# A helical minibinder against the methyltransferase RsmD

The starting design is a 67-residue minibinder that lays two helices and the following loop against a helix of bacterial RsmD, the 16S rRNA (guanine(966)-N(2))-methyltransferase.

Target sequence: MQILAGRYKGITIYTSTKIPYRPTKSRVRKSVFDKLQSFQFHSVLDLFAGSGIMGFEAASRGGSEITFIEKHTLAFLELKRNAKKFSYTEFNFKRANVLNTINRFGKYDLIFADPPYGTFNLEAMAKTILEHLNKNGKFVLECEKSQKPFSDAEYADYGDTRILTWTNK

Starting design: MKVSFKEILDLIERMMDEGYDEDLVKAFIDRIVDITIEEEVPGLDEDSTIDSEAMAALKAEMEEILS

This is the structural model for those sequences.
């Protein structure tokens, strides 16, 4: 996978095929960040980071401090290894289950979540995550197209993928 | 010296599961990452082996701590 635009355009992110998450397709990632292009952000939280491609793309597009949460050990090692390619960005890494640690987070300008299938209550999780947004901050949730939008989320569909977006006004 | 990457991952997970200090575990993770970069390992795959004296020494250190 390659970074699409910004400071780190063209940097290749290596991922093992044995990571349990589906990587975000480049078309989806491009569209999400195109919709964010007028939004200035600095602090970014990438929940369920997987390969970290969303957090690394955010780093390329102006994010100065990226925090990754990932519980899978191989994916976590790959995040740290890939982050060495992004020498001008501050990275924080937490090997943790998101649901067990979410109340200990500070506040962020931009939050991504791509939870695995079978997350019991996306609405309850999103409600808690929204409390961690700075003013004008955005939360971007990747889910299945079958997930009905909730809590006044904007949405966009890309094949079988649905992107829900909230803004903390 | 050839080292199974799965064994490295299992040792890290065991240290976490047995409640070793978070800073100690982080230091081992950082050393593993640095060795894989220095040895020019193209990617991380738990089924692979890594031909590295540094990785073998690191593995032995973790085994000693866990013994």
């Amino acid at each position: 996978m390659q970074i699409l635009a910004g400071r780190y355009k063209g940097i290749t992110i290596y991922t093992s095929t044995k990571i349990p998450y589906r990587p975000t397709k480049s078309r989806v990632r491009k569209s999400v960040f195109d919709k964010l292009q007028s939004f200035q952000f600095h602090s970014v939280l990438d929940l369920f980071a997987g390969s970290g491609i969303m957090g690394f793309e955010a780093a390329s597009r102006g994010g100065s401090e990226i925090t990754f949460i990932e519980k899978h050990t191989l994916a976590f090692l790959e995040l740290k290894r890939n982050a060495k390619k992004f020498s001008y960005t501050e990275f924080n890494f937490k090997r943790a289950n998101v649901l067990n640690t979410i109340n200990r987070f500070g506040k962020y300008d931009l939050i991504f979540a791509d939870p695995p299938y079978g997350t019991f209550n996306l609405e309850a999780m999103a409600k808690t995550i929204l409390e961690h947004l700075n003013k004008n901050g955005k939360f971007v949730l990747e889910c299945e197209k079958s997930q009905k939008p909730f809590s006044d989320a904007e949405y966009a569909d890309y094949g079988d993928t649905r992107i829900l977006t909230w803004t903390n006004k | 010296m050839k080292v199974s990457f799965k064994e490295i991952l299992d040792l890290i997970e065991r240290m976490m599961d047995e409640g070793y200090d978070e800073d100690l575990v982080k230091a081992f993770i950082d050393r593993i990452v640095d060795i894989t970069i220095e040895e020019e390992v193209p990617g991380l795959d738990e089924d692979s082996t890594i031909d590295s004296e540094a990785m073998a020494a690191l593995k032995a250190e973790m085994e000693e701590i866990l013994s």

Every structure and outcome here comes from a predictive model, and none has been measured at the bench.

On the binder's first helix, Phe5 and Leu9 rest against target Leu74, Glu13 hydrogen-bonds to target Thr73, and Met16 meets target Arg95. From the second helix, Ile29, Val33, Thr36 and Ile37 cover the target's Phe76, Leu77, Lys80, Arg81 and Lys84, while Asp30 and Asp34 pair with the two lysines. The binder's loop sets Leu44 against the same target helix, and its Asp45 and Asp47 reach target Lys18. Each step is compared with the template, meaning the best design up to that point.

## The loop and the edges of the site

Step 1 changes binder Leu44 to Lys, which is predicted to be deleterious. The leucine sits among target Leu74, Leu77, Glu78 and Arg81, and with lysine the model cannot place the binder reliably. A positive charge probably fits poorly between leucines and beside an arginine. The starting design remains the template.

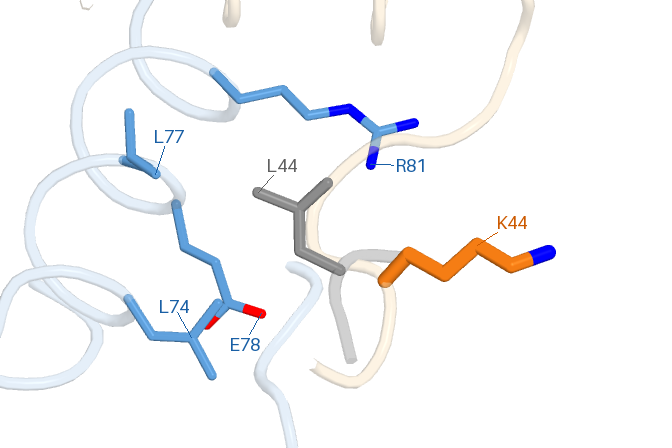
Binder Leu44 to Lys is overlaid on the template's pose, with the old side chain in gray, the new one in orange, and target Leu74, Leu77, Glu78 and Arg81 in blue. In every panel, a dashed line is a polar contact in that particular model; the text follows the consensus of the predictions, so the two can differ.

Step 2 combines Met16 to Trp with Asp30 to Gln, and the pair is computed to be neutral. The indole adds target Thr73 and Phe76 to the methionine's contact with Arg95. Meanwhile, Gln30 holds target Lys80 by a hydrogen bond in place of a salt bridge, and binder Asp45 loses its bridge to target Lys18. Gains and losses may cancel, or each may be small. Neither substitution is kept.

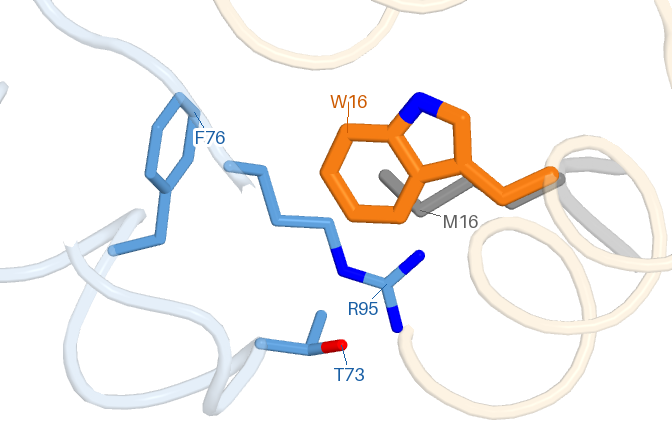
Binder Met16 to Trp is shown with target Thr73, Phe76 and Arg95.

In step 3, Glu46 to Ala comes out level in the prediction. This loop glutamate has no consistent partner on the target, and the alanine only grazes target Leu74. The bridge from binder Asp45 to target Lys18 disappears again, which suggests that it is dispensable. The template is unchanged.

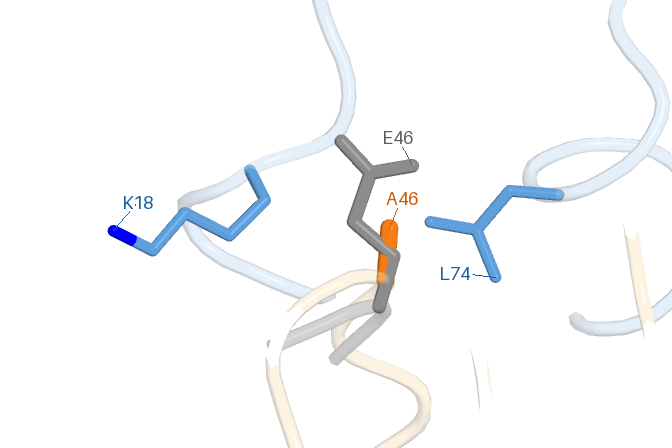
Binder Glu46 to Ala is shown with target Lys18 and Leu74.

Step 4, Leu44 to Asn, makes the design less likely to bind, by the model, and is set aside. No dependable arrangement of the complex emerges. Asparagine is uncharged and close to leucine in size, so charge alone is unlikely to explain step 1. Both substitutions remove the hydrocarbon surface that covers target Leu74 and Leu77.

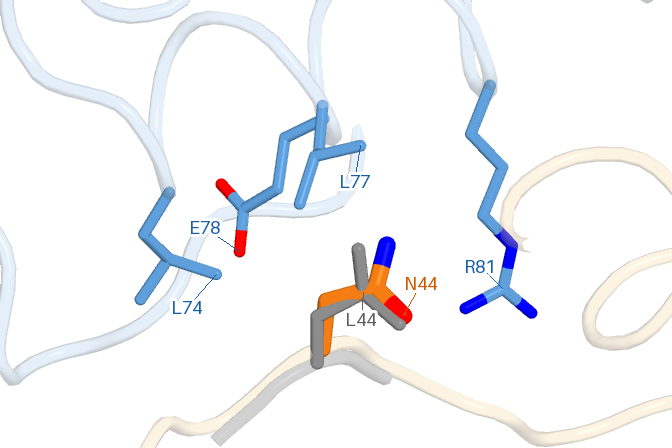
Binder Leu44 to Asn appears with target Leu74, Leu77, Glu78 and Arg81.

## The face over target Leu77, Lys80 and Arg81

Step 5 pairs Val33 to Glu with Leu44 to Tyr and is computed to be unfavorable. Binder Val33 lies against target Lys80 and Arg81, so an acid might seem a natural partner, but those side chains also have long aliphatic stems that suit a nonpolar neighbor. Tyrosine, for its part, may be too large for the leucine's niche. The binder's position becomes uncertain, and the two effects cannot be separated. Both substitutions are dropped.

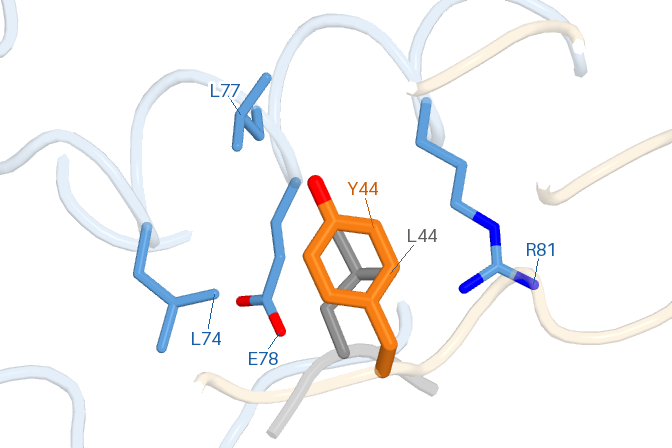
Binder Leu44 to Tyr is overlaid on the template's pose beside target Leu74, Leu77, Glu78 and Arg81.

With Leu9 to Phe and Ile29 to Arg, step 6 comes out behind in the prediction. In the template, which stays in place, binder Leu9 touches target Leu74, and Ile29 lies across target Phe76, Leu77 and Lys80. The variant gives no trustworthy contacts to compare. Arginine would bring a positive charge onto a greasy patch beside a lysine, and phenylalanine could crowd the first helix against the target. Either might account for the loss.

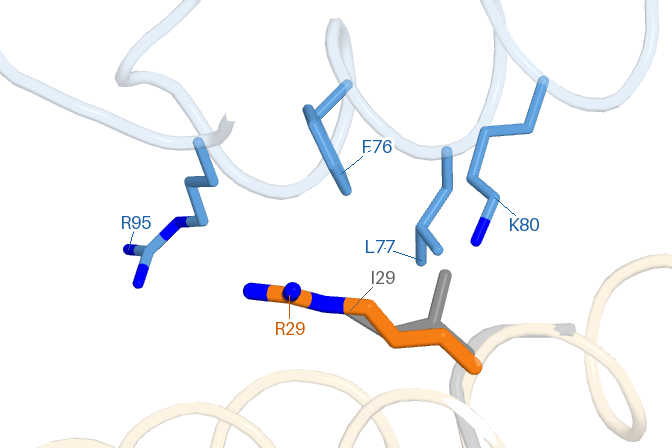
Binder Ile29 to Arg is shown with target Phe76, Leu77, Lys80 and Arg95.

Step 7 makes the single substitution Val33 to Met, predicted to be deleterious and not retained. The model no longer settles on a binding mode. Because methionine is also nonpolar, hydrophobicity seems insufficient here. The space against target Lys80 and Arg81 probably suits a compact, branched side chain better than a long, flexible one.

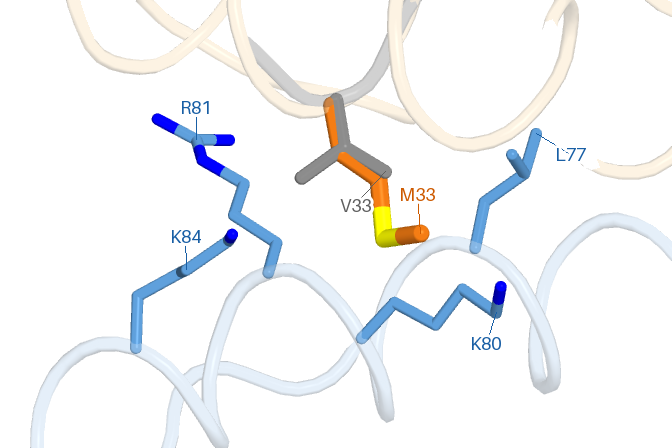
Binder Val33 to Met is overlaid on the template's pose with target Leu77, Lys80, Arg81 and Lys84.

Step 8 brings together Asp30 to Lys and Leu44 to Tyr, and the design is far less likely to bind, by the model. The acid that pairs with target Lys80 becomes a like charge, the loop loses its leucine, and the complex is poorly defined. The fall is larger than in step 5, which shares the tyrosine. That hints at a cost for the charge reversal, although neither step isolates it. The template stands.

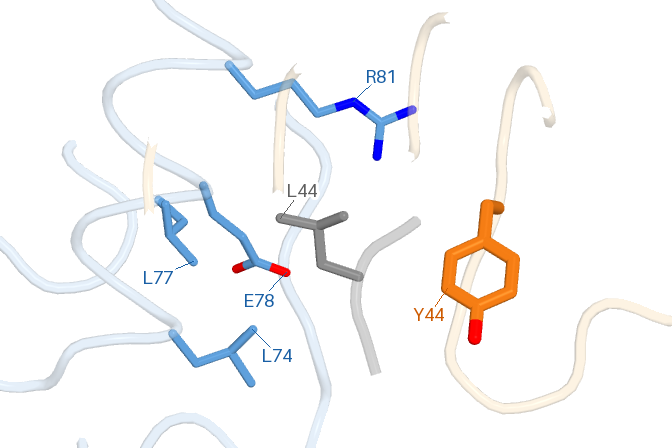
Binder Leu44 to Tyr is superimposed on the template's pose among target Leu74, Leu77, Glu78 and Arg81.

In step 9, Leu9 to Ser and Val33 to Ser are together computed to be unfavorable, and neither is carried on. Small hydroxyl side chains replace the nonpolar ones facing target Leu74 and target Lys80 and Arg81, leaving the docking unresolved. Lost packing at binder position 33 would agree with its sensitivity in step 7, but the share due to position 9 is unknown.

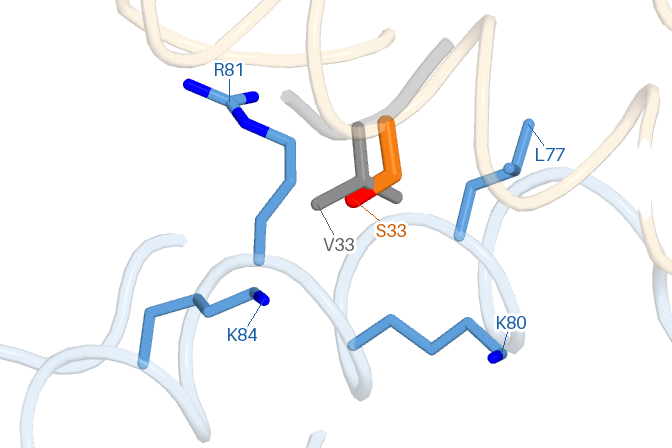
Binder Val33 to Ser appears with target Leu77, Lys80, Arg81 and Lys84.

Step 10, Ile29 to Val with Asp30 to Met, comes out far behind in the prediction and is discarded. Valine trims a carbon from the side chain covering target Phe76, Leu77 and Lys80, and methionine removes the charge that pairs with that same lysine. There is no reliable complex to inspect, but weakening neighboring nonpolar and polar contacts at once is a plausible cause. Unlike the glutamine of step 2, methionine offers the lysine no good hydrogen bond.

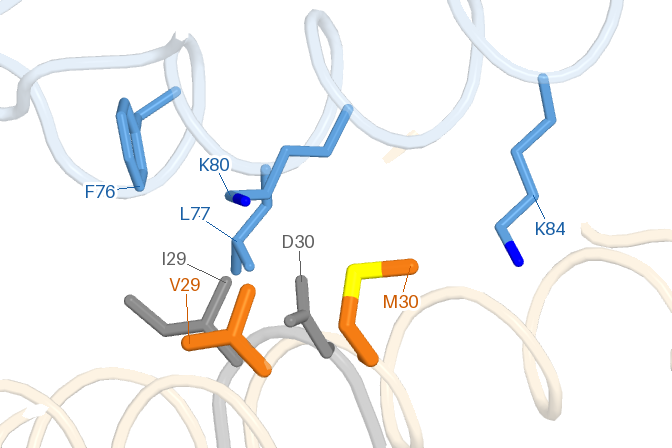
Binder Ile29 to Val and Asp30 to Met are shown with target Phe76, Leu77, Lys80 and Lys84.

## The first helix at target Thr73 and Leu74

Step 11 changes Leu9 to Ala and is predicted to be strongly beneficial. The leucine touches only target Leu74, whereas the alanine meets Thr73 as well, and binder Ile12 now reaches that threonine too. The likely reading is that a smaller side chain lets the first helix settle closer. The binder's loop also adjusts: Leu44 gives up its contact with target Leu74, and Asp45 trades its salt bridge with target Lys18 for a hydrogen bond to target Ser16. This variant becomes the template.

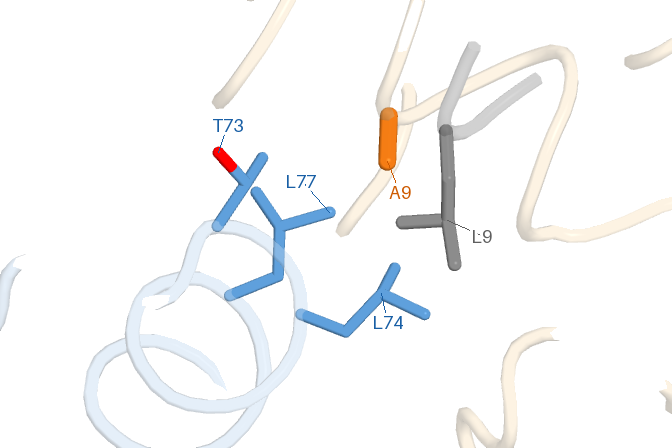
Binder Leu9 to Ala is shown with target Thr73, Leu74 and Leu77.

Step 12, Phe5 to Glu, is computed to be highly unfavorable, so the phenylalanine stays. Its ring covers target Leu74, and with glutamate the model finds no convincing placement for the binder. A carboxylate is a poor partner for leucine, and the ring may matter especially now that binder Leu44 no longer shares that contact.

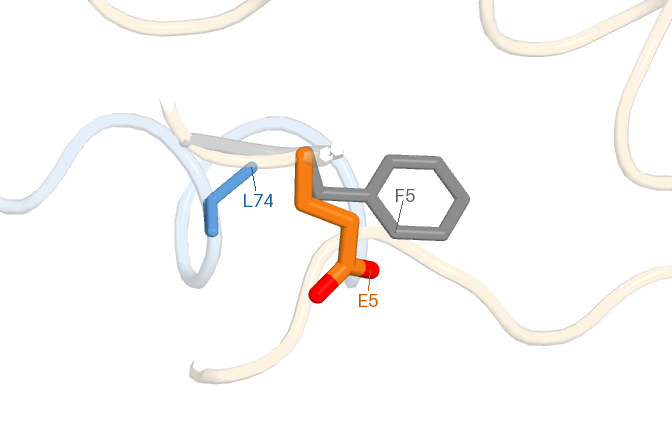
Binder Phe5 to Glu is overlaid on the template's pose next to target Leu74.

## The loop and second helix around target Arg81

In step 13, Gly43 to Ser comes out ahead in the prediction. The glycine only brushes target Arg81, and the serine adds equally light contacts with target Ser16 and Glu78. These hardly explain the gain, though replacing a flexible glycine may steady the loop beside binder Leu44. Ser43 joins Ala9 in the template.

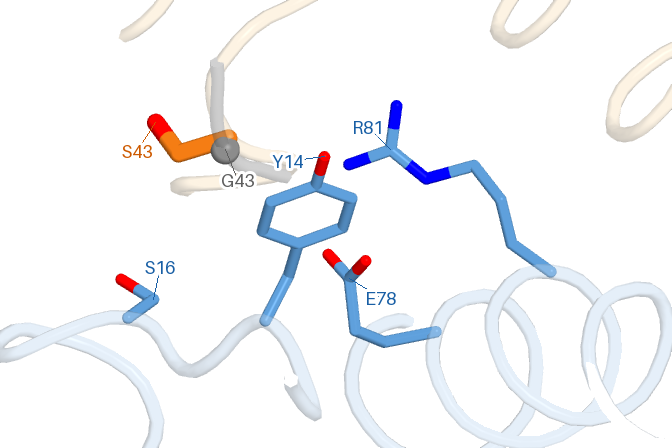
Binder Gly43 to Ser appears with target Tyr14, Ser16, Glu78 and Arg81.

Step 14 combines Ile29 to Ala with Thr36 to Gln, leaving the design much less likely to bind, by the model. Alanine is too short to span target Phe76, Leu77 and Lys80 as isoleucine does, and glutamine puts a longer side chain where threonine meets target Arg81. The binder has no well-defined seat, and the pair is rejected. Each variant that replaces Ile29 has lost ground, which points to that residue, although a second substitution is always present.

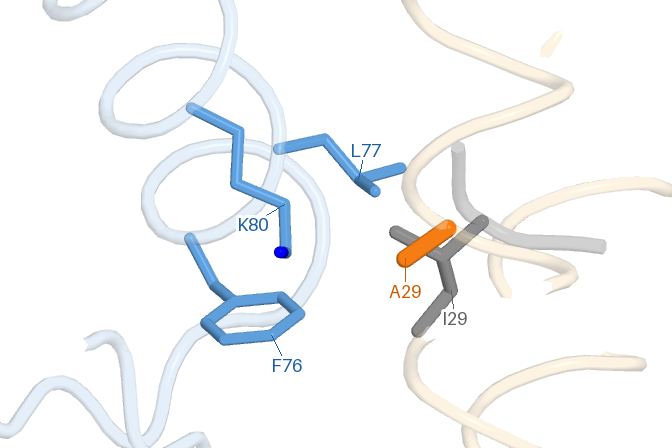
Binder Ile29 to Ala is shown with target Phe76, Leu77 and Lys80.

## The charged rim

Step 15 makes Glu13 to Asp and Lys26 to Glu, a pair computed to be favorable. Binder Lys26 sits close to the like charge of target Lys80, and glutamate turns that encounter into a salt bridge. Asp13 keeps both the hydrogen bond to target Thr73 and the salt bridge to target Arg95 that Glu13 makes in this template, but loses its packing against the threonine. Binder Met16 also eases away from target Arg95. The charge reversal is the more obvious explanation, though it is not tested alone. Both substitutions enter the template.

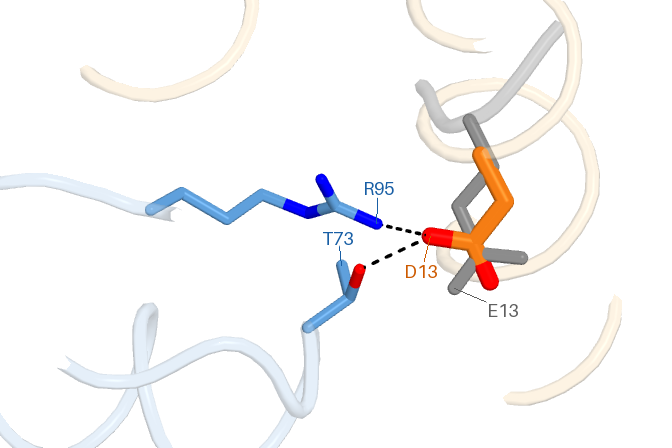
Binder Glu13 to Asp is shown with target Thr73 and Arg95.

Step 16, Asp34 to Asn, is predicted to be neutral and is not adopted. Binder Asp34 forms a salt bridge with target Lys84 in the starting design, but in the present template it only skims that lysine. Asparagine makes no lasting contact, and there appears to be little left to lose.

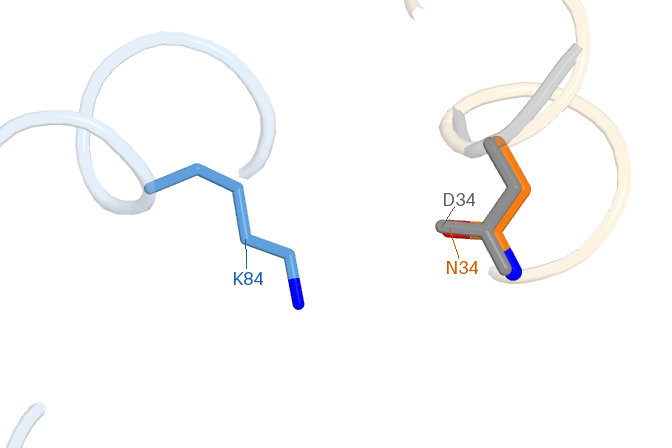
Binder Asp34 to Asn is shown with target Lys84.

In step 17, Asp34 to Lys leaves the design about as likely to bind, by the model, and the template is unchanged. The lysine finds no stable partner and can presumably turn toward solvent, away from target Lys84. A nearby like charge need not cost anything if the side chains have room to avoid each other.

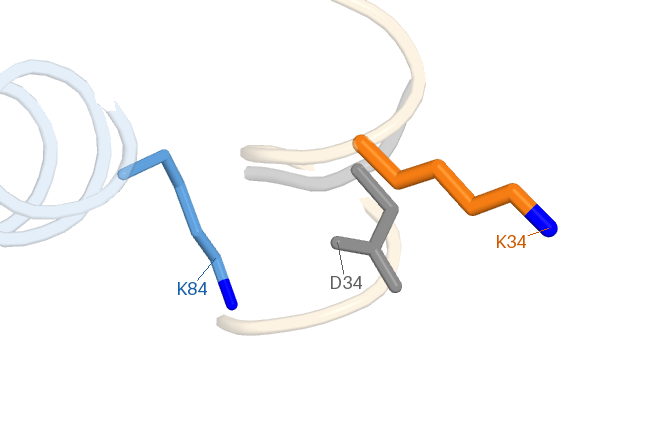
Binder Asp34 to Lys appears with target Lys84.

Step 18 pairs Met16 to Glu with Asp47 to Thr and comes out even in the prediction. Where methionine makes only glancing contact with target Arg95, glutamate forms salt bridges to both target Lys71 and Arg95. In the loop, threonine reduces the salt bridge with target Lys18 to a hydrogen bond. The changes may offset each other, or such peripheral ion pairs may be worth little in competition with water. Neither is kept.

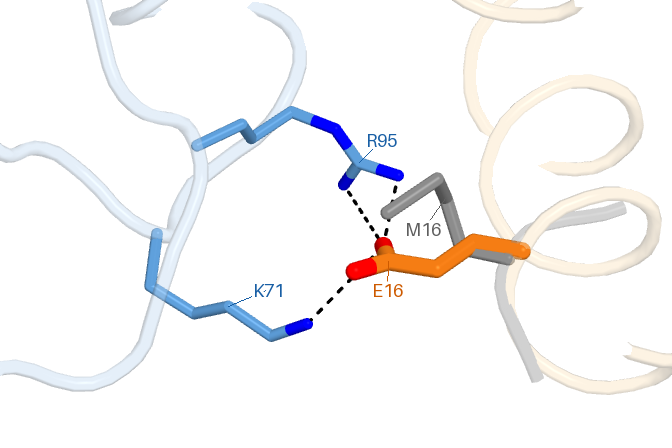
Binder Met16 to Glu is shown with target Lys71 and Arg95.

Step 19, Asp34 to His, is computed to make no appreciable difference, and the aspartate stays. The faint contact with target Lys84 goes, and histidine establishes nothing in its place. With an acid, an amide, a base and an aromatic ring all faring alike, this position seems to contribute little in this template.

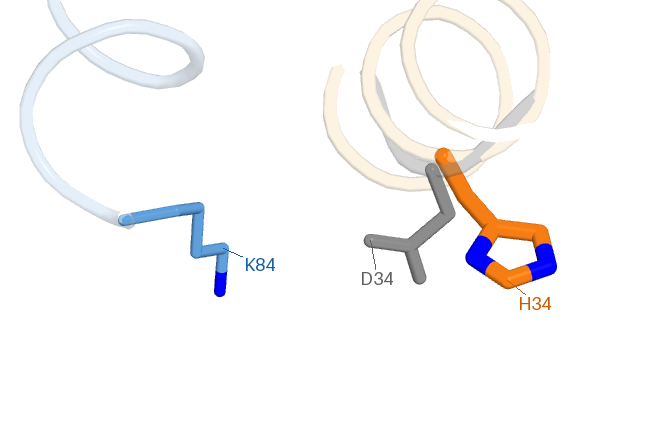
Binder Asp34 to His is drawn with target Lys84.

## The interface as a whole

The best design is the template from step 15, carrying Leu9 to Ala, Glu13 to Asp, Lys26 to Glu and Gly43 to Ser. It comes out far ahead of the starting design in the prediction, and its interface is modelled with confidence.

Final design: MKVSFKEIADLIDRMMDEGYDEDLVEAFIDRIVDITIEEEVPSLDEDSTIDSEAMAALKAEMEEILS

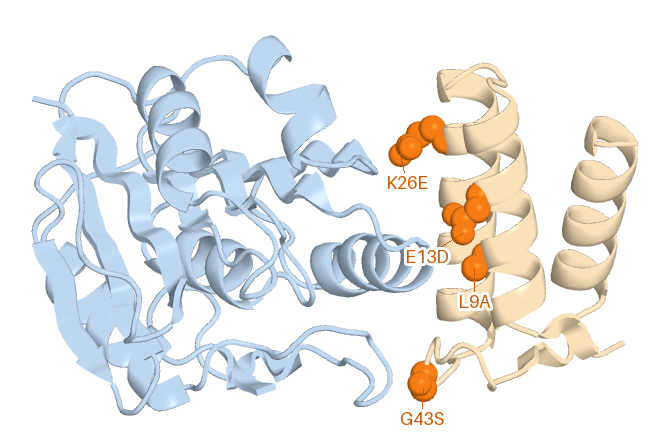
The whole final complex is shown with the target in pale blue, the binder in pale orange, and the side chains that differ from the start as orange spheres.

The predictions favor a binder that covers the target's Leu74, Phe76 and Leu77, along with the stems of Lys80 and Arg81, using nonpolar side chains of closely matched size. Single substitutions support Phe at binder position 5, compact Val at 33, Leu at 44 and, above all, small Ala in place of Leu at 9. Ile at 29 also appears important, on the evidence of paired changes. In the loop, Ser is preferred to Gly at 43. Binder Ile37 and the backbone of Val41 meet target Arg81 in both the starting and final complexes, but are untested.

Around that core, the predictions favor acids facing the target's basic residues: binder Glu26 and Asp30 at target Lys80, and binder Asp13 at target Arg95, though their individual contributions are unresolved. Binder positions 34 and 46 tolerate the changes tried, as do 16 and 47 in combination, and extra contacts at these edges bring no clear predicted gain. The things to avoid are charged or polar replacements for binder Phe5 and Leu44, longer side chains at 9 and 33, and probably any trimming of Ile29 or positive charge close to target Lys80.